# Tuning a nanobody against a DUF402 protein

The target is a DUF402 domain-containing protein from Halobacteria, possibly shown as a single domain.

Target sequence: MTDRDGETLAVEREISAGGTYDALGTPRAAGDIAHTKFREGRWWYPTTYRSADGEHKGTYVNICTPVELFPDTVRYVDLHVDVIKYPDGTVERVDDDELDAAVEAGNLPEALAEKARSVAASIERAI

Starting nanobody: QVQLQESGGGLVEAGGSLRLSCLGSGLIPGLLLMGWFRQAPGKEREFVASILDDFGWTNYADSVKGRFTISRDNAKNTVYLQMSSLKPEDTAVYYCAGLDGDGNWVWGQGTQVTVSS

Computed backbone of the complex, before any changes:
């Protein structure tokens, strides 16, 4: 299900099969809801997972280049580092090593990596 | 350009209640993560509470859990902090803040809360 108001795109999808959310390490159940909210020009977007009954199963925040909304697609480049809020309220910043490796390999400018680190730090402060 | 303006601060006796408001001008719907911080004299600014737009997700500092409630009314471009069971150690300048799309915190100018014993 998609809800759009020009500069914002909210995407909800129902999880169809059980398992484990790889990034969160939490149980995934059929009927769970994933809710992602994009905004034009934002360097980050959250995905919140909940059970059908509304129990929070975690929030995963991707850091990216500014989101571009098109009529039929969303464009951005993933900047590797992510911030996770687990169901117990703990917060973890992950994959700085992937970001560092991308810079070292010449796949990402240092200025862009520093921006990604700054955005991640800002989110960690209050999520 | 988003600007935040706090109101509702004042002098209150210990055990009392106070409601802070944070009115945004400009494009508040773009401030998905908003919150309250406070700074007592001679102390560093500390986190108090935050709210994420979707699902009403909230987070609280341990020192205020059970006493303070953050809420958000996007139609009015306003974030609230309901404070109850106030203690002298809650005395501080309270700042509203929001995370913009560039990953920079937007800060209000602050409102003084003074809790007398």
């Amino acid at each position: 299900m998609t809800d759009r108001d020009g500069e914002t795109l909210a995407v909800e999808r129902e999880i169809s099969a059980g398992g484990t959310y790889d990034a969160l390490g939490t149980p995934r159940a059929a009927g769970d809801i994933a809710h992602t909210k994009f905004r034009e020009g934002r360097w980050w977007y959250p995905t919140t997972y909940r059970s059908a009954d509304g129990e929070h199963k975690g929030t995963y925040v991707n850091i990216c280049t500014p989101v571009e909304l098109f009529p039929d697609t969303v464009r951005y480049v993933d900047l590797h580092v992510d911030v996770i809020k687990y169901p117990d309220g703990t917060v973890e910043r992950v994959d700085d090593d992937e970001l560092d490796a991308a810079v070292e390999a010449g796949n990402l400018p240092e200025a862009l990596a520093e921006k990604a680190r700054s955005v991640a730090a800002s989110i960690e402060r209050a999520i | 350009q988003v600007q935040l303006q706090e109101s509702g601060g004042g002098l209150v006796e210990a055990g009392g209640s106070l409601r802070l408001s944070c009115l945004g001008s400009g494009l508040i719907p773009g401030l998905l993560l908003m919150g309250w911080f406070r700074q007592a004299p001679g102390k560093e600014r500390e986190f108090v509470a935050s709210i994420l737009d979707d699902f009403g997700w909230t987070n609280y500092a341990d020192s205020v859990k059970g006493r303070f409630t953050i809420s958000r009314d996007n139609a009015k471009n306003t974030v609230y902090l309901q404070m109850s069971s106030l203690k002298p150690e809650d005395t501080a300048v309270y700042y509203c803040a929001g995370l913009d799309g560039d990953g920079n915190w937007v800060w209000g100018q602050g409102t003084q809360v003074t809790v007398s014993s």

The target's site spans several strands, a loop from Glu40 to Trp43, and the C-terminal helix. All structures and outcomes here are model predictions, with nothing measured experimentally.

Numbering is sequential along each chain. Every swap is in the binder, and each variant is built on and compared with the reference, the best design so far.

## Variant 1

How would p.Leu33Ala/p.Phe55Ile change the interaction with the target? It is predicted to weaken it greatly. In the reference, binder Leu33 (CDR1) rests on target Ala126, and binder Phe55 (CDR2) on target His35, Thr48 and Arg50. Both swaps remove nonpolar surface, but no reliable pose emerges to show which matters.

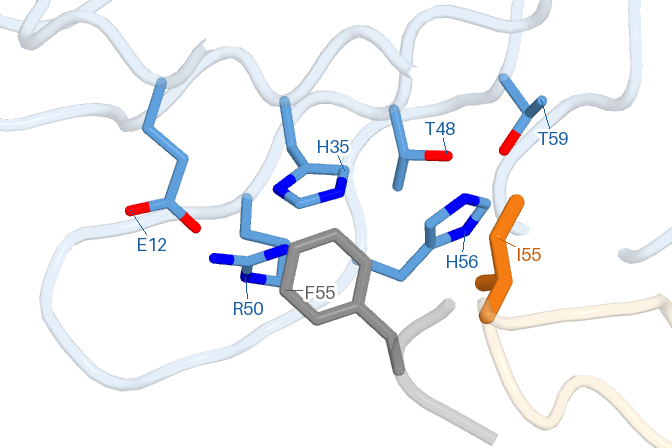
Swap p.Phe55Ile near target His35, Thr48 and Arg50, with the old side chain gray, the new one orange and target residues blue. The close-ups each come from a single predicted structure, whose polar contacts are dashed; some don't hold up in repeat predictions, and the text doesn't count them.

## Variant 2

In the computational model, does p.Leu33Thr/p.Ser50Asp tighten or loosen the complex? It loosens it sharply, leaving the pose uncertain. Binder Ser50 (CDR2) normally hydrogen-bonds to the backbone of target Ala126. Aspartate, which cannot ordinarily donate a hydrogen bond, may fit poorly there, while threonine offers less packing surface than leucine.

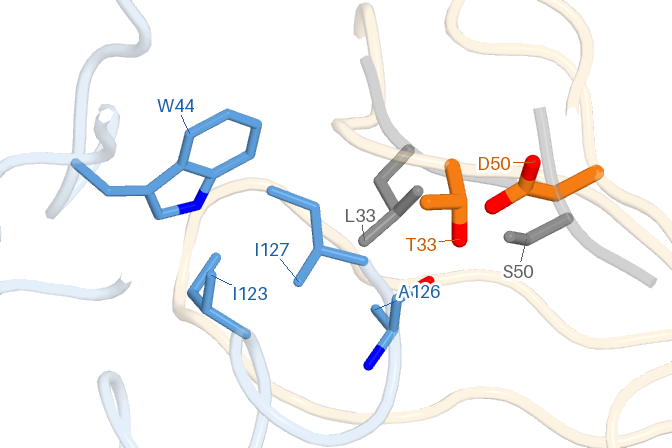
Swaps p.Leu33Thr/p.Ser50Asp near target Trp44, Ala126 and Ile127.

## Variant 3

Judge p.Ser50Asp/p.Gly103Trp: does predicted binding drop? Yes, steeply, and the model finds no dependable arrangement. Aspartate brings the same concern as before. Binder Gly103 (CDR3) bonds through its backbone to target Ser122, a close approach that may leave little room for a side chain.

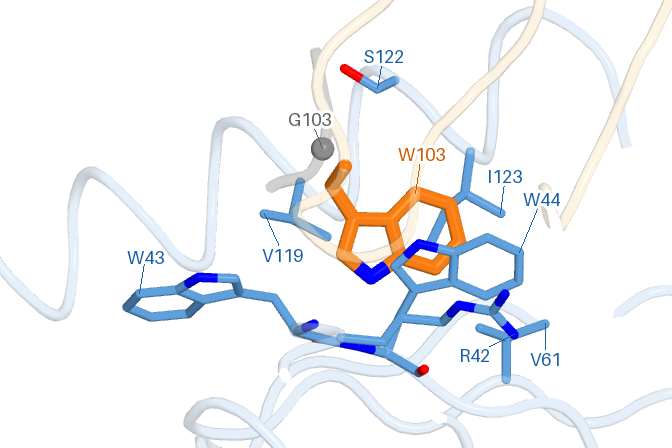
Swap p.Gly103Trp on the earlier pose, near target Val119, Ser122 and Ile123.

## Variant 4

What would p.Leu52Ile/p.Asp53Trp/p.Gly101Asn do to the interaction? The model expects it to become much weaker. In the reference, binder Leu52 only grazes target Thr48 and Thr59, and binder Asp53 grazes target Lys37. Binder Gly101 (CDR3) shares a backbone hydrogen bond with target Trp43. With the new pose unresolved, the contacts cannot explain the loss.

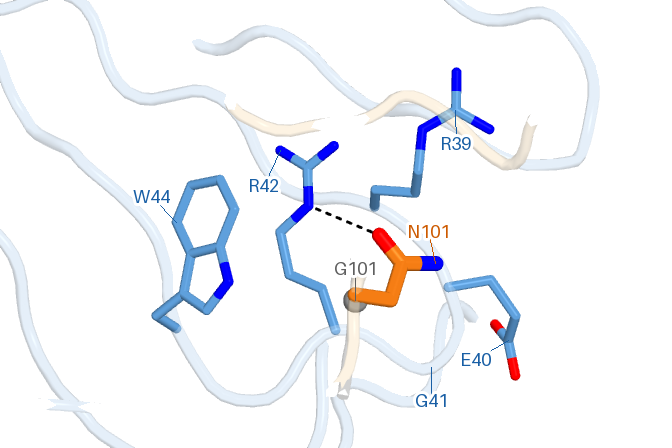
Swap p.Gly101Asn near target Glu40, Gly41 and Arg42.

## Variant 5

Does p.Phe55Tyr/p.Leu99Ser tighten or loosen the modelled complex? It loosens it severely, and no trustworthy pose remains. Binder Leu99 (CDR3) ordinarily nestles against target Trp44, Ser122 and Ile123. Small, polar serine probably cannot fill that largely hydrophobic space, though tyrosine's added hydroxyl could also contribute.

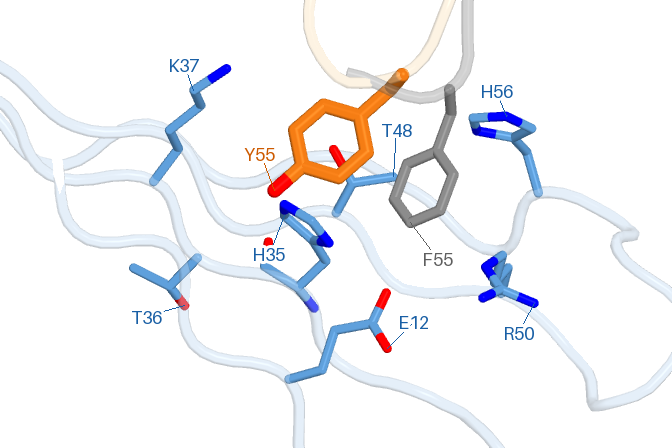
Swap p.Phe55Tyr on the earlier pose, near target His35, Thr48 and Arg50.

## Variant 6

Consider p.Leu52Ile/p.Phe55Leu/p.Gly103Asn: does predicted binding fall? Yes, a long way, with the binder's placement unclear. The CDR2 swaps keep hydrophobic character but alter shape. Asparagine, like tryptophan earlier, may crowd the backbone's approach to target Ser122.

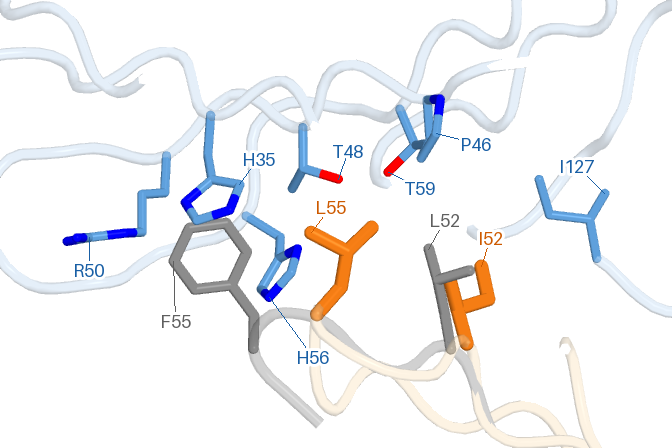
Swaps p.Leu52Ile/p.Phe55Leu on the earlier pose, near target His35, Thr48 and Thr59.

## Variant 7

How would p.Asp54Ile/p.Leu99Trp affect the interaction? It would weaken it drastically, according to the model, which settles on no pose. Isoleucine cannot keep the salt bridge from binder Asp54 (CDR2) to target Lys37. Tryptophan may also overfill the space beside target Trp44.

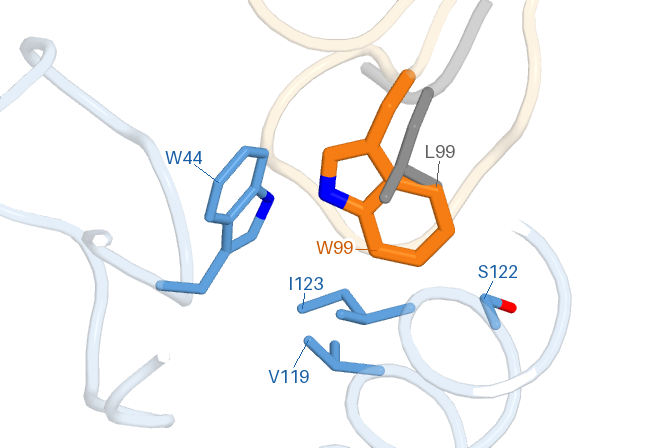
Swap p.Leu99Trp near target Trp44, Ser122 and Ile123.

## Variant 8

In the model, is the complex tighter or looser with p.Leu52Lys/p.Asp53Ile/p.Gly101Ser? It is far looser, and its geometry is uncertain. CDR2 gains a positive charge and loses a negative one near target Lys37, which may be unfavorable. Serine's effect on the bond to target Trp43 is unknown.

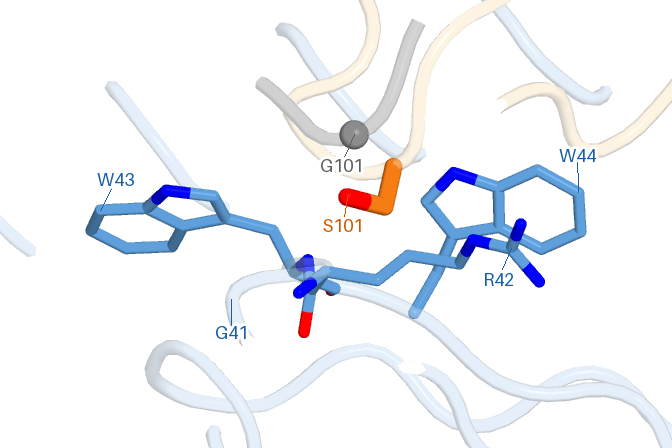
Swap p.Gly101Ser on the earlier pose, near target Gly41, Arg42 and Trp43.

## Variant 9

Judge p.Asp53Ile/p.Leu99Gln/p.Asp102Arg: does computed binding drop? Yes, heavily, without a credible pose. Binder Asp102 (CDR3) normally hydrogen-bonds to target Trp43 and, through its backbone, to target Lys115. Reversing its charge near that lysine could hurt, as could placing polar glutamine against target Trp44 and Ile123.

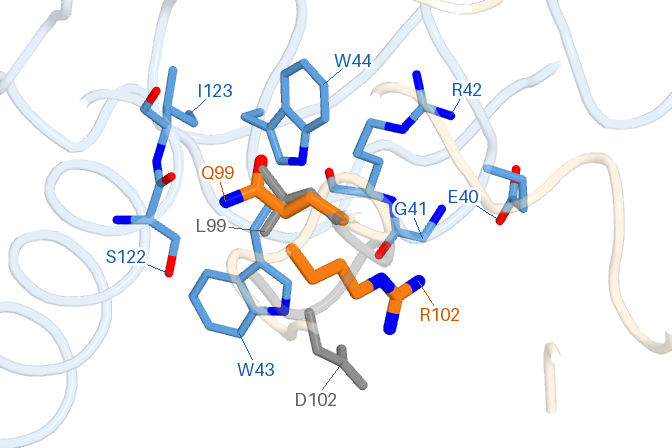
Swaps p.Leu99Gln/p.Asp102Arg on the earlier pose, near target Trp43, Trp44 and Ile123.

## Variant 10

How would p.Leu32Asn/p.Asp53Trp/p.Gly101Asn change the interaction? It is predicted to strengthen it, and all three swaps enter the reference. Binder Asn32 (CDR1) gives up leucine's contacts with target Lys37 and Pro46 but hydrogen-bonds to target Arg42. Binder Asn101 keeps the bond to target Trp43, adds one to the Glu40 backbone, and lies against Gly41 and Arg42.

These amides seem suited to the polar loop, perhaps offsetting Asp54's lost salt bridge. Binder Trp53 makes no lasting contact. Variant 4 shares two of these swaps, so their value evidently depends on what accompanies them.

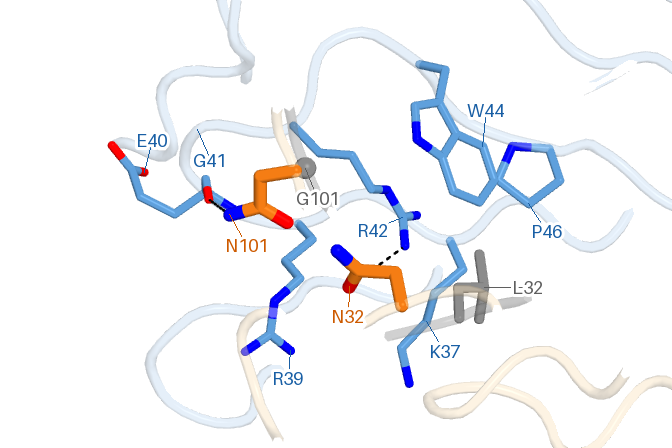
Swaps p.Leu32Asn/p.Gly101Asn near target Glu40, Gly41, Arg42 and Trp44.

## Variant 11

Does p.Leu33Arg/p.Ser50Glu tighten or loosen the computed complex? It loosens it dramatically, and the pose becomes unreliable. In the reference, binder Leu33 touches target Trp44 and Ala126, while binder Ser50 still bonds to the Ala126 backbone. Long, charged side chains probably suit this nonpolar patch poorly.

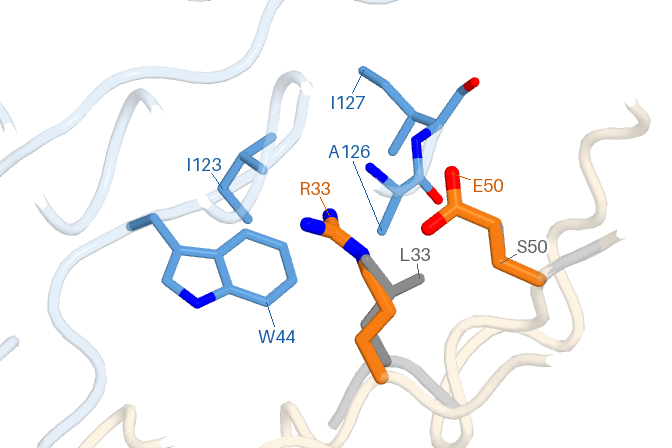
Swaps p.Leu33Arg/p.Ser50Glu on the earlier pose, near target Trp44, Ile123 and Ala126.

## Variant 12

Take p.Gly30Ser/p.Phe55Met: does predicted binding drop? No, it climbs, and both swaps carry forward. Binder Met55 keeps phenylalanine's contacts with target His35 and Lys37 and adds Pro46, while binder Trp57 gains target Val61. Methionine's flexibility may help it follow the strands. Binder Ser30 (CDR1) holds no steady contact, where glycine brushed target Arg39, but its contribution cannot be excluded.

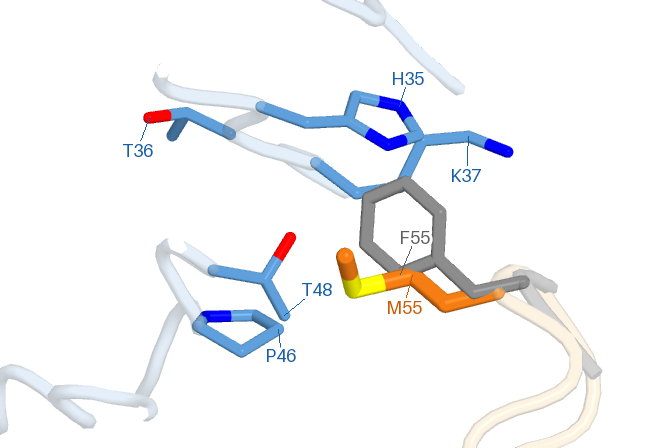
Swap p.Phe55Met near target His35, Lys37 and Pro46.

## Variant 13

What would p.Leu33Gly/p.Asn59Ser/p.Asn101Glu do to the interaction? The prediction is a large weakening, with a shifted pose. Binder Gly33 loses target Ala126, and binder Ser59 (CDR2) loses asparagine's hydrogen bond to target Lys85. Binder Glu101 merely skims the loop, perhaps repelled by target Glu40. The binder's framework residues Phe37 and Phe47 also leave target Ala126, so the damage is widespread.

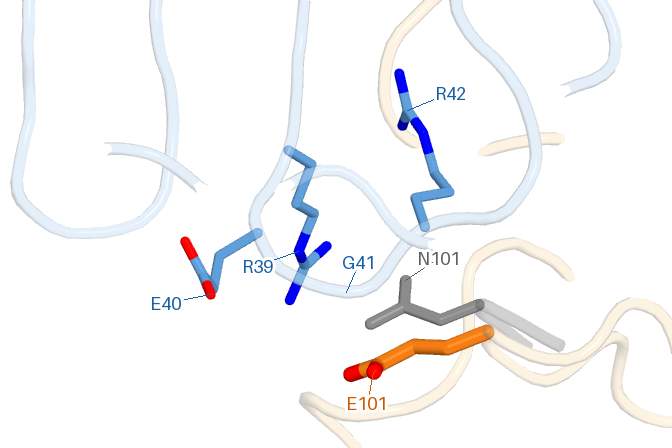
Swap p.Asn101Glu near target Arg39, Glu40, Gly41 and Arg42.

## Variant 14

In the model, does p.Leu52Ile/p.Asp102Ser tighten or loosen the complex? It loosens it. Binder Ile52 touches target Trp44, as leucine does in the reference. Binder Ser102 keeps the backbone bond to target Lys115 but neither bonds to nor packs against target Trp43. That loss is a plausible cause, although the swaps are not tested separately.

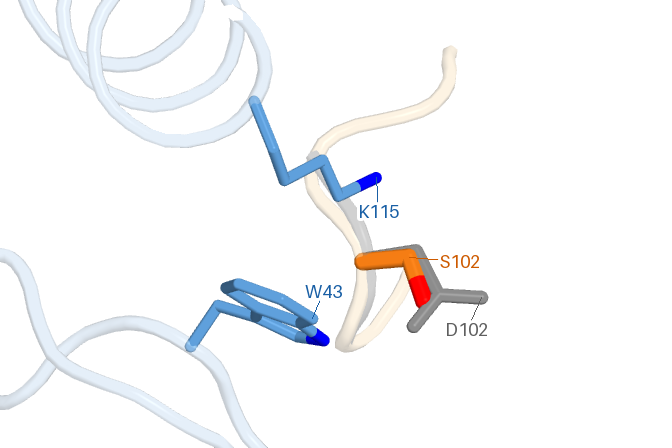
Swap p.Asp102Ser near target Trp43 and Lys115.

## Variant 15

Judge p.Asn59Phe/p.Leu99Ile: does modelled binding drop? No, it rises, and this becomes the reference. Binder Phe59 trades the hydrogen bond to target Lys85 for packing against target Thr59, while keeping Ile127. Binder Ile99 retains target Ser122 but loses Ile123. Binder Trp57 leaves target Thr59 and takes up His35, Pro46 and Thr48, as binder Met55 releases the first two. Better aromatic packing across the strands may explain the gain.

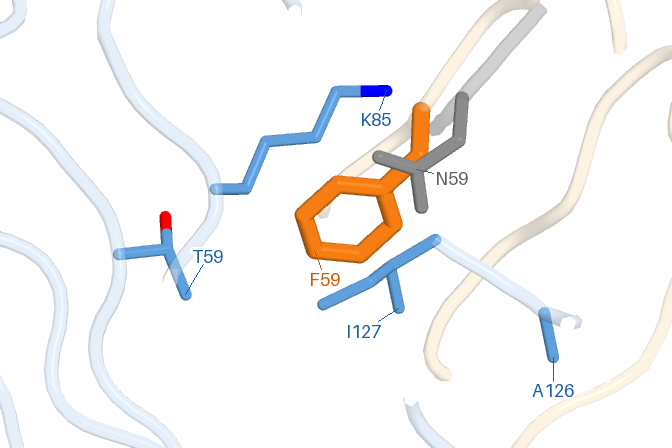
Swap p.Asn59Phe near target Thr59, Lys85 and Ile127.

## Variant 16

How would p.Met55Phe/p.Phe59Asn change the interaction? It is expected to weaken it. Binder Phe55 touches target Lys37, as methionine does, but binder Asn59 keeps only target Ile127. Binder Trp57 regains target Thr59 and loses His35. This suggests that Met55 and Phe59 together support better packing, without separating their effects.

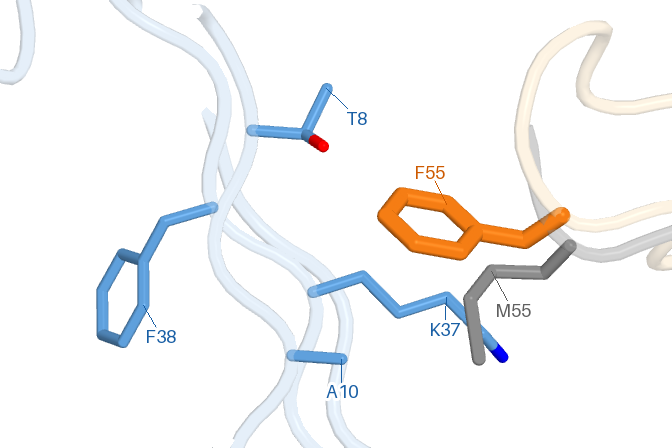
Swap p.Met55Phe near target Thr8, Ala10 and Lys37.

## What this target wants

The best design is variant 15, predicted to bind far better than the start, with a confidently modelled interface.

Final nanobody: QVQLQESGGGLVEAGGSLRLSCLGSGLIPSLNLMGWFRQAPGKEREFVASILWDMGWTFYADSVKGRFTISRDNAKNTVYLQMSSLKPEDTAVYYCAGIDNDGNWVWGQGTQVTVSS

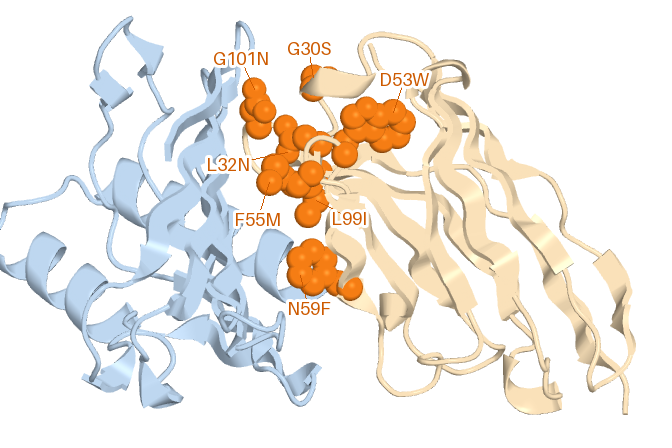
The whole final complex, with the target pale blue, the binder pale orange and side chains that differ from the start as orange spheres.

At the target's polar loop, the predictions favor hydrogen-bonding side chains: binder Asn32 for target Arg42, Asn101 for the Glu40 backbone, and Asp102 for Trp43. Binder Asp54 supplies a negative charge, finally paired with target Arg39.

Around the target helix and Trp44, they favor medium-sized hydrophobic residues, with binder Leu33, Leu52 and isoleucine or leucine at 99, alongside small Ser50 and Gly103. The binder's aromatic Phe37, Phe47 and Trp105 cover the helix end. Across the target strands, they favor flexible Met55 with aromatic Trp57 and Phe59.

The predictions argue against shrinking or charging binder position 33, acids at 50, polar or very bulky residues at 99, and replacing Asp102 or Gly103. Every variant combines swaps, so each single-position preference remains an inference.